Antibody Fv variants against Arabidopsis SD3-1

The target is the G-type lectin S-receptor-like serine/threonine-protein kinase SD3-1 (SD31) of Arabidopsis thaliana.

Target sequence: EIQLGSKLVVGENTLWVSNNGDFALGFFNPPGLLNRFSIGIWFNSNSIPYDQRKVVWVAGAGVVVSDNSSYFELTRNGELVLFDSLLGVPVWNSKTNRFSVSSALLRDDGNLVLLKDREEIVWQSFG

Starting Fv, numbered sequentially along each chain: VH: QVQLQESGPGLVKPSQTLSLTCSFSGFSFSTSGYYVGWIRQPSGKGLEWLAHIYQSGITNYNPSLKSRLTISKDTSKNQVSLKITSVTAADTAVYFCARIRMDWMASGTAMDVWGQGTLVTVSS VL: DIQMTQSTSSLSASVGDRVTITCRASQSISNYLSWYQQKPGKAVKLLIYDASNLETGVPSRFSGSGSGTDYTLTISSLQQEDFATYFCQQLHNYPLTFGQGTKLEIK

Here is the predicted structure of the unmutated complex.
Amino acid sequence: EIQLGSKLVVGENTLWVSNNGDFALGFFNPPGLLNRFSIGIWFNSNSIPYDQRKVVWVAGAGVVVSDNSSYFELTRNGELVLFDSLLGVPVWNSKTNRFSVSSALLRDDGNLVLLKDREEIVWQSFG
Amino acid sequence: QVQLQESGPGLVKPSQTLSLTCSFSGFSFSTSGYYVGWIRQPSGKGLEWLAHIYQSGITNYNPSLKSRLTISKDTSKNQVSLKITSVTAADTAVYFCARIRMDWMASGTAMDVWGQGTLVTVSS
Amino acid sequence: DIQMTQSTSSLSASVGDRVTITCRASQSISNYLSWYQQKPGKAVKLLIYDASNLETGVPSRFSGSGSGTDYTLTISSLQQEDFATYFCQQLHNYPLTFGQGTKLEIK
Repeated sequence: EIQLGSKLVVGENTLWVSNNGDFALGFFNPPGLLNRFSIGIWFNSNSIPYDQRKVVWVAGAGVVVSDNSSYFELTRNGELVLFDSLLGVPVWNSKTNRFSVSSALLRDDGNLVLLKDREEIVWQSFG
Repeated sequence: QVQLQESGPGLVKPSQTLSLTCSFSGFSFSTSGYYVGWIRQPSGKGLEWLAHIYQSGITNYNPSLKSRLTISKDTSKNQVSLKITSVTAADTAVYFCARIRMDWMASGTAMDVWGQGTLVTVSS
Repeated sequence: DIQMTQSTSSLSASVGDRVTITCRASQSISNYLSWYQQKPGKAVKLLIYDASNLETGVPSRFSGSGSGTDYTLTISSLQQEDFATYFCQQLHNYPLTFGQGTKLEIK
């Protein structure tokens, strides 16, 4: 389960992973864009080389950040925020700051959900 | 082992179309995260990136030359081709093809494997 | 377009020397810089990617450093096979652009 304040940074090469390990959420470089990074969810298999992964969801319909210090954060206010550190601006957020989000979960079906009271889904990637 | 090999005409007359082919082995063009592209070097001068193409058909061109360039692929033959129209003496150069890695999560971004180059001379 | 400048076009050195080659970008390139080695009649060889990462199979005497606009390739103890031309390249924005090259010659 992903706690408030958790973040992924482009240059740290870290992932949020579903409980059974089947799905990962992280940064990737969209084809045709030079060193630009989007947040996506993909099927996470030990037998599939990382460069052959298929992205099944992309935050903000493919908005991008520009550098290695940019990040994706579940803020303490319960928002998912994609922040471009080179430009110094957020490029996307989930708009969930008034939803009483307590945590996030990347489910074993690949759906990223924001939870109220660790139970109630108040936002989801597949929506 | 990854290898790329350029082939071209050697000599082209001004105003004609220059056609180049890059044949490669040791990797599949269907692998995500790799582009194949073209760089040229006139005698005694620097390197100039021309274009590259992804497995999906997405292309990127040097905007200074874009109106004269066409890059294309033949996935079944593991080939990438470049055409330059309306050539002049300024197009005389050694032409290289290269694989471009853009999967920063695994291996970073670079032109990681190059061919040996093929000289093309534009002369009447 | 991002201009890449290698202020030294040629450099003379002896086997065993420590050699430093510099590269400057006209704007920040966020460490998206690669270094290449070119010898006549041979394929160009990647040495360093992302400013400081050594490519697999490249000898450890090669290293890269720098940030922002200023980048450096260092050869810690020059070997006979290192006499070549060295290019930097930025991969931050299209068009991809190269430095003019620095030719490393035997003294």

All structures and binding effects here come from computation, not measurement.

The first mutant is heavy-chain Ser32Arg + Ile58Leu + Ala106Gln, one change in each heavy-chain CDR. The starting design has no reliable placement on the target, so the old contacts are unknown. Predicted affinity is lower. The mutant cannot be placed either, leaving no contacts to explain the result.

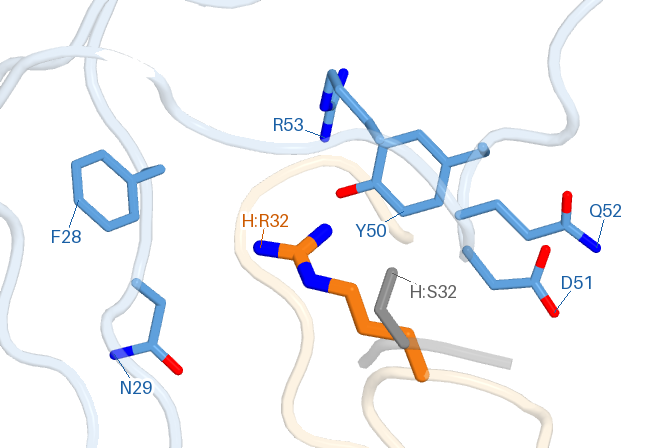
Heavy-chain Ser32Arg near target Tyr50, Asp51 and Gln52, with the old side chain gray, the new one orange and target residues blue. In every panel, a dashed line is a polar contact in that particular model; only those that persist from model to model count as bonds in the text.

Heavy-chain Ala106Ser + light-chain His92Glu is also made from the start, with the old contacts again unknown. The pair is expected to hurt. Its position stays uncertain, and the start remains the current lead.

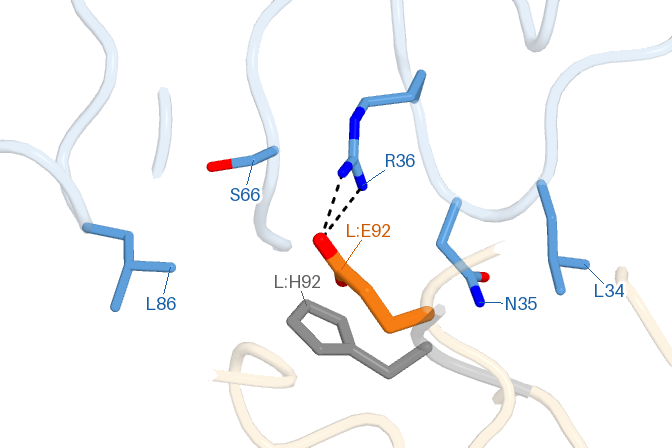
Light-chain His92Glu with target Leu34, Asn35 and Arg36.

Heavy-chain Met102Tyr + Ala106Arg + Gly108Tyr replaces three CDR-H3 residues without assignable partners. This mutant is far more likely to bind, by the model, and becomes the current lead. The Fv now has a defined pose. Its Tyr102 hydrogen-bonds to the backbone of target Asn29 and lies against that residue and Pro31, its Arg106 forms a salt bridge with target Asp67, and its Tyr108 covers target Leu34. Aromatic surface and a complementary charge plausibly anchor the loop, though no single change can be credited.

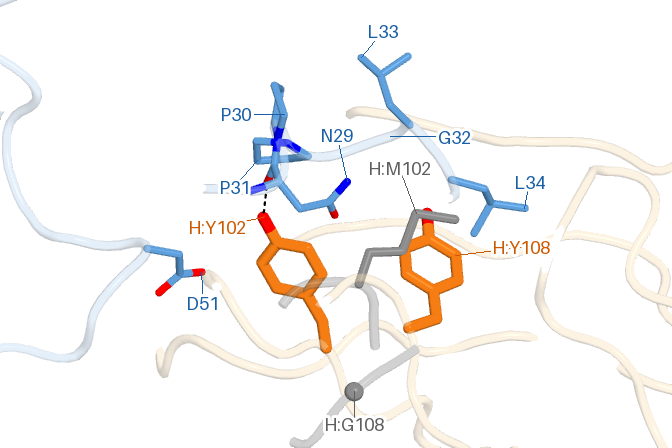
Heavy-chain Met102Tyr + Gly108Tyr along target Asn29 to Leu34.

In heavy-chain Tyr35Leu + light-chain Ser30Arg, the old tyrosine hydrogen-bonds to the backbone of target Gly32, and the serine grazes target Asp67 and Asn68. Predicted affinity is about the same, so the current lead stays. The leucine has no stable partner, but the arginine pairs with target Asp67 and heavy-chain Tyr54 picks up a bond to Gly32. Light-chain Tyr32 loses its bond to Asp67. Gains and losses may cancel.

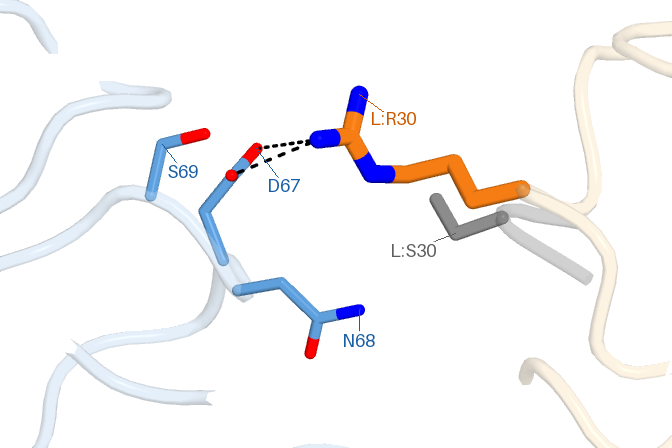
Light-chain Ser30Arg with target Asp67, Asn68 and Ser69.

Next is heavy-chain Trp104Met + Arg106Phe. The tryptophan sits against target Phe28, Trp42, Tyr50, Asp51 and Val55, and the arginine pairs with target Asp67. The combination is computed to be unfavorable. The methionine keeps Phe28, Trp42 and a backbone-to-backbone hydrogen bond with target Asn29, while the phenylalanine meets target Asn13. Reduced coverage of the aromatic patch, the missing salt bridge, or both could be responsible.

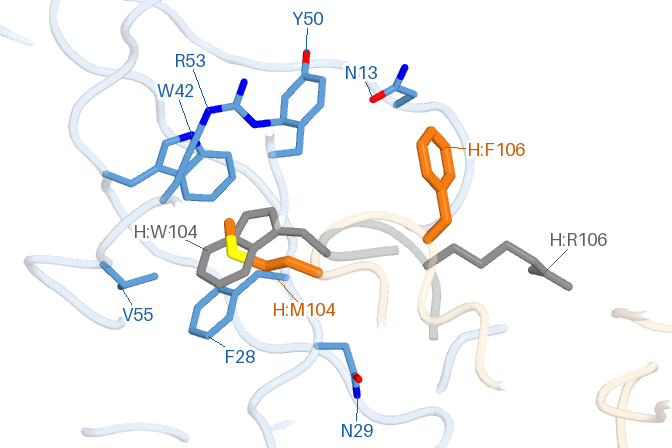
Heavy-chain Trp104Met + Arg106Phe with target Asn13, Phe28, Trp42 and Tyr50.

Heavy-chain Asn60Gly + Arg106Ala + Tyr108Gly changes residues that engage the target's Gly32 backbone, Asp67 and Leu34, respectively. It is expected to reduce affinity sharply. The model no longer settles on a pose, perhaps because such small residues cannot replace the hydrogen bond, charge and ring.

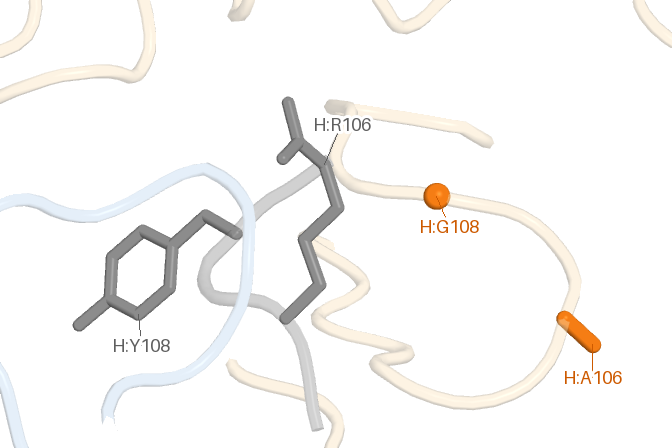
Heavy-chain Arg106Ala + Tyr108Gly, with the old binder overlaid on the new pose and no target residue in drawing range.

In heavy-chain Gln55Tyr + light-chain Tyr94Ser, the glutamine only brushes target Asp51, while the old tyrosine bonds to the target's Gly32 backbone and rests on Leu34. The pair is computed to be roughly neutral and is not kept. The new tyrosine finds no lasting contact, and the serine hardly reaches Leu34. New contacts elsewhere, including heavy-chain Ser107 against target Phe37, may compensate.

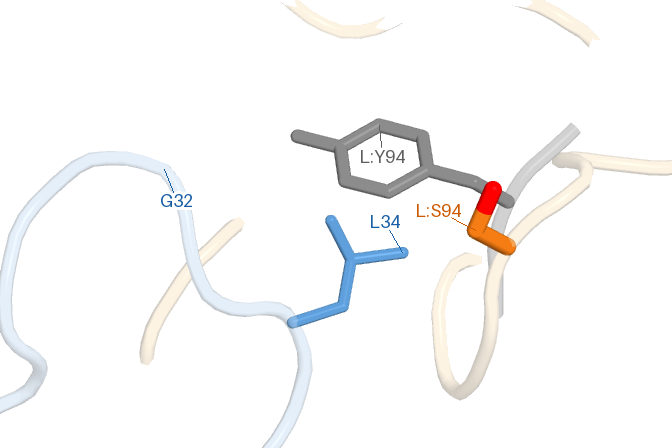
Light-chain Tyr94Ser with target Gly32 and Leu34.

Heavy-chain Arg106Ala + Tyr108Gly + light-chain Tyr94Thr changes the arginine paired with target Asp67 and two tyrosines on target Leu34, the light-chain one also bonded to Gly32. Predicted affinity is much lower, and no dependable pose remains. Since serine was tolerated at light-chain 94, the likelier cause is the heavy-chain pair, whose earlier removal also accompanied loss of the pose.

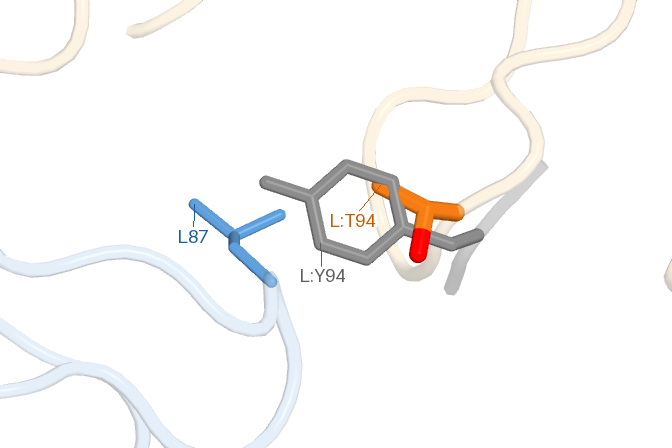
Light-chain Tyr94Thr near target Leu87, with the old binder overlaid on the new pose.

Heavy-chain Gln55His + Met105Phe replaces the glutamine skimming target Asp51 and a methionine lying on target Asn13 and Leu15. It is expected to enhance affinity greatly and becomes the current lead. The histidine hydrogen-bonds to Asp51, and the phenylalanine keeps the methionine's partners while adding target Trp42 and Tyr50. A ring probably suits these aromatic neighbors, although its contribution cannot be separated from the histidine's.

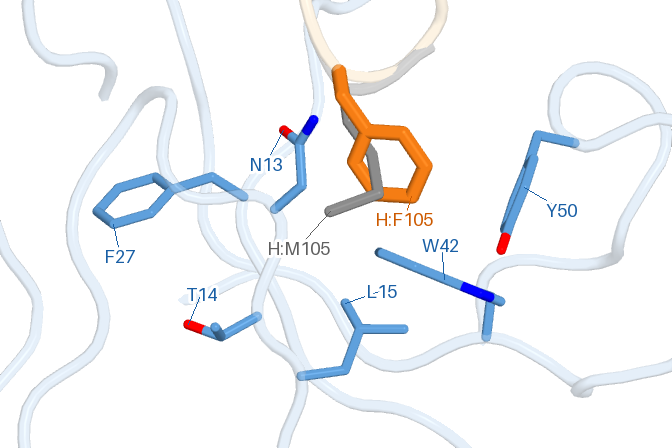
Heavy-chain Met105Phe among target Asn13, Leu15, Trp42 and Tyr50.

In heavy-chain Tyr54Asn + Ser107Gln, the tyrosine leans on target Pro31 and Asp51, hydrogen-bonding to the latter, and the serine bonds to the backbone of target Asn35. By the model, this mutant is far less likely to bind. The asparagine scarcely reaches Pro31, and heavy-chain His55 loses its bond to Asp51. The glutamine keeps the serine's bond and adds contact with target Asn29 and Leu34. The missing ring is a plausible cause, though the glutamine's bulk may also matter.

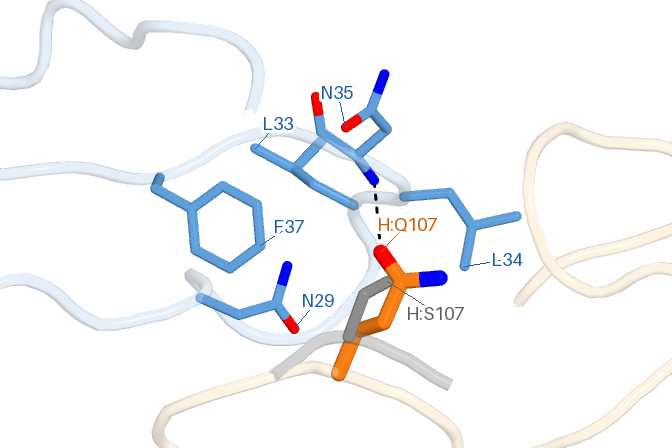
Heavy-chain Ser107Gln with target Asn29, Leu34, Asn35 and Phe37.

Heavy-chain Ser107Gly + light-chain His92Asn changes two residues that hydrogen-bond to target Asn35, the serine to its backbone. The pair is expected to help and is carried into the current lead. The glycine gives up its bond and only skims target Asn29, while the new asparagine both bonds to and nestles against Asn35. Heavy-chain Tyr108 gains contact with target Gly32. A closer fit at Asn35 or a more adaptable CDR-H3 could explain the gain.

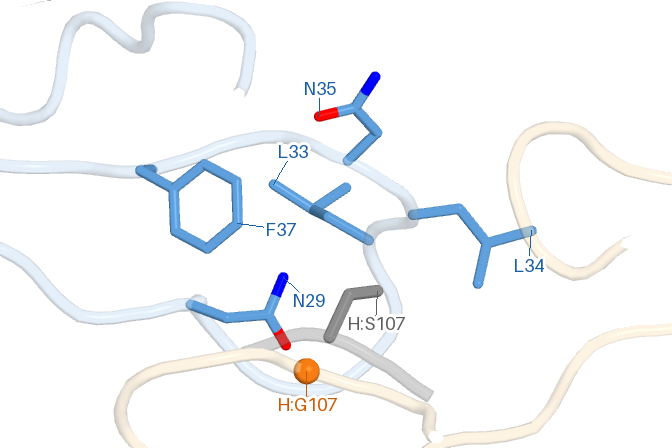
Heavy-chain Ser107Gly with target Asn29, Leu34, Asn35 and Phe37.

Heavy-chain Tyr102Leu + Phe105Thr replaces the tyrosine on target Asn29 and Pro31 and the phenylalanine now on target Asn13, Trp42 and Tyr50. This is computed to be strongly unfavorable. The leucine contacts Tyr50 instead, without the bond to the Asn29 backbone, and the threonine makes only glancing contacts. Neither smaller side chain seems able to cover the surface its ring did.

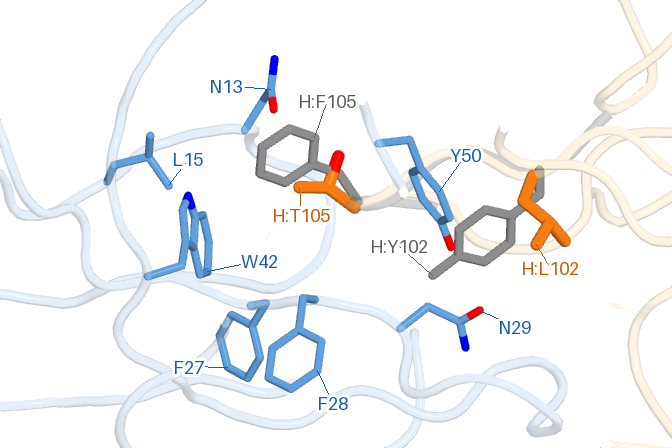
Heavy-chain Tyr102Leu + Phe105Thr with target Asn13, Asn29, Trp42 and Tyr50.

Heavy-chain Trp104Asn changes only the tryptophan that spans target Phe28, Trp42, Tyr50, Asp51 and Val55 and pairs backbones with Asn29. Predicted affinity is far lower. The asparagine bonds to target Arg53, the pose shifts, and heavy-chain Tyr35 and Tyr54 lose their bonds to target Gly32 and Asp51. The large indole appears to hold the wider interface in register.

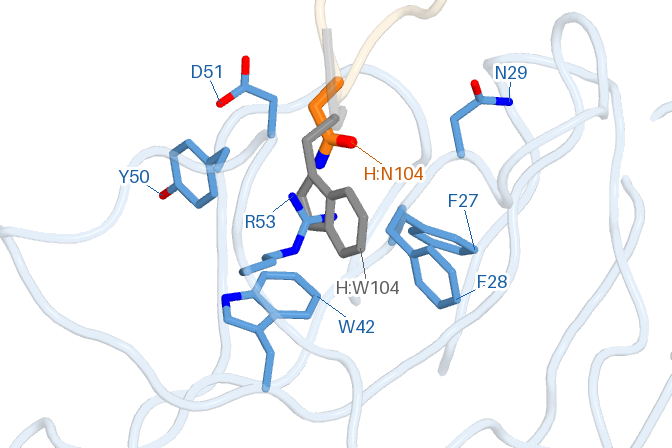
Heavy-chain Trp104Asn with target Phe28, Trp42, Tyr50 and Arg53.

Heavy-chain Phe105Ile changes only the ring against target Asn13, Trp42 and Tyr50. It is expected to hurt greatly. The isoleucine retains just Trp42, and neighboring heavy-chain Arg106 loses its salt bridge to target Asp67. Hydrophobicity alone seems insufficient here, and a need for a broad, flat ring also fits the methionine and threonine variants.

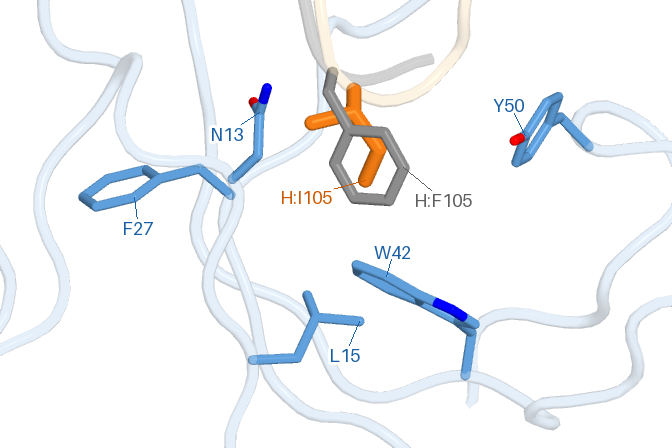
Heavy-chain Phe105Ile with target Asn13, Trp42 and Tyr50.

The best design overall carries heavy-chain Gln55His + Met102Tyr + Met105Phe + Ala106Arg + Ser107Gly + Gly108Tyr and light-chain His92Asn. Its predicted affinity is far higher than the start's, and its interface is modelled with confidence.

Final sequence: VH: QVQLQESGPGLVKPSQTLSLTCSFSGFSFSTSGYYVGWIRQPSGKGLEWLAHIYHSGITNYNPSLKSRLTISKDTSKNQVSLKITSVTAADTAVYFCARIRYDWFRGYTAMDVWGQGTLVTVSS VL: DIQMTQSTSSLSASVGDRVTITCRASQSISNYLSWYQQKPGKAVKLLIYDASNLETGVPSRFSGSGSGTDYTLTISSLQQEDFATYFCQQLNNYPLTFGQGTKLEIK

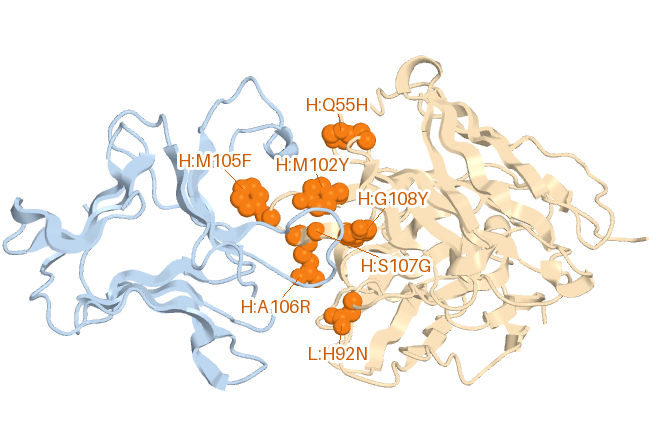
The final complex, with the target pale blue, the binder pale orange and side chains that differ from the start as orange spheres.

The predictions favor an aromatic CDR-H3. The clearest evidence, from single changes, supports heavy-chain Trp104 and Phe105 against the target patch around Trp42 and Tyr50. Grouped changes support heavy-chain Tyr102 and Tyr108 along the target's Asn29 to Leu34 loop, and a positive charge at heavy-chain 106 facing target Asp67.

Around that core, the model prefers hydrogen-bonding rings at heavy-chain 54 and 55 for target Asp51, and light-chain Asn92 at target Asn35 together with heavy-chain Gly107. Heavy-chain Tyr35 and light-chain Tyr94 bond to the target's Gly32 backbone but appear replaceable when other contacts compensate. The predictions argue against smaller or nonaromatic residues at heavy-chain 104 and 105, and against stripping the side chains from heavy-chain 106 and 108 together. With less certainty, they also disfavor removing the rings at heavy-chain 54 and 102.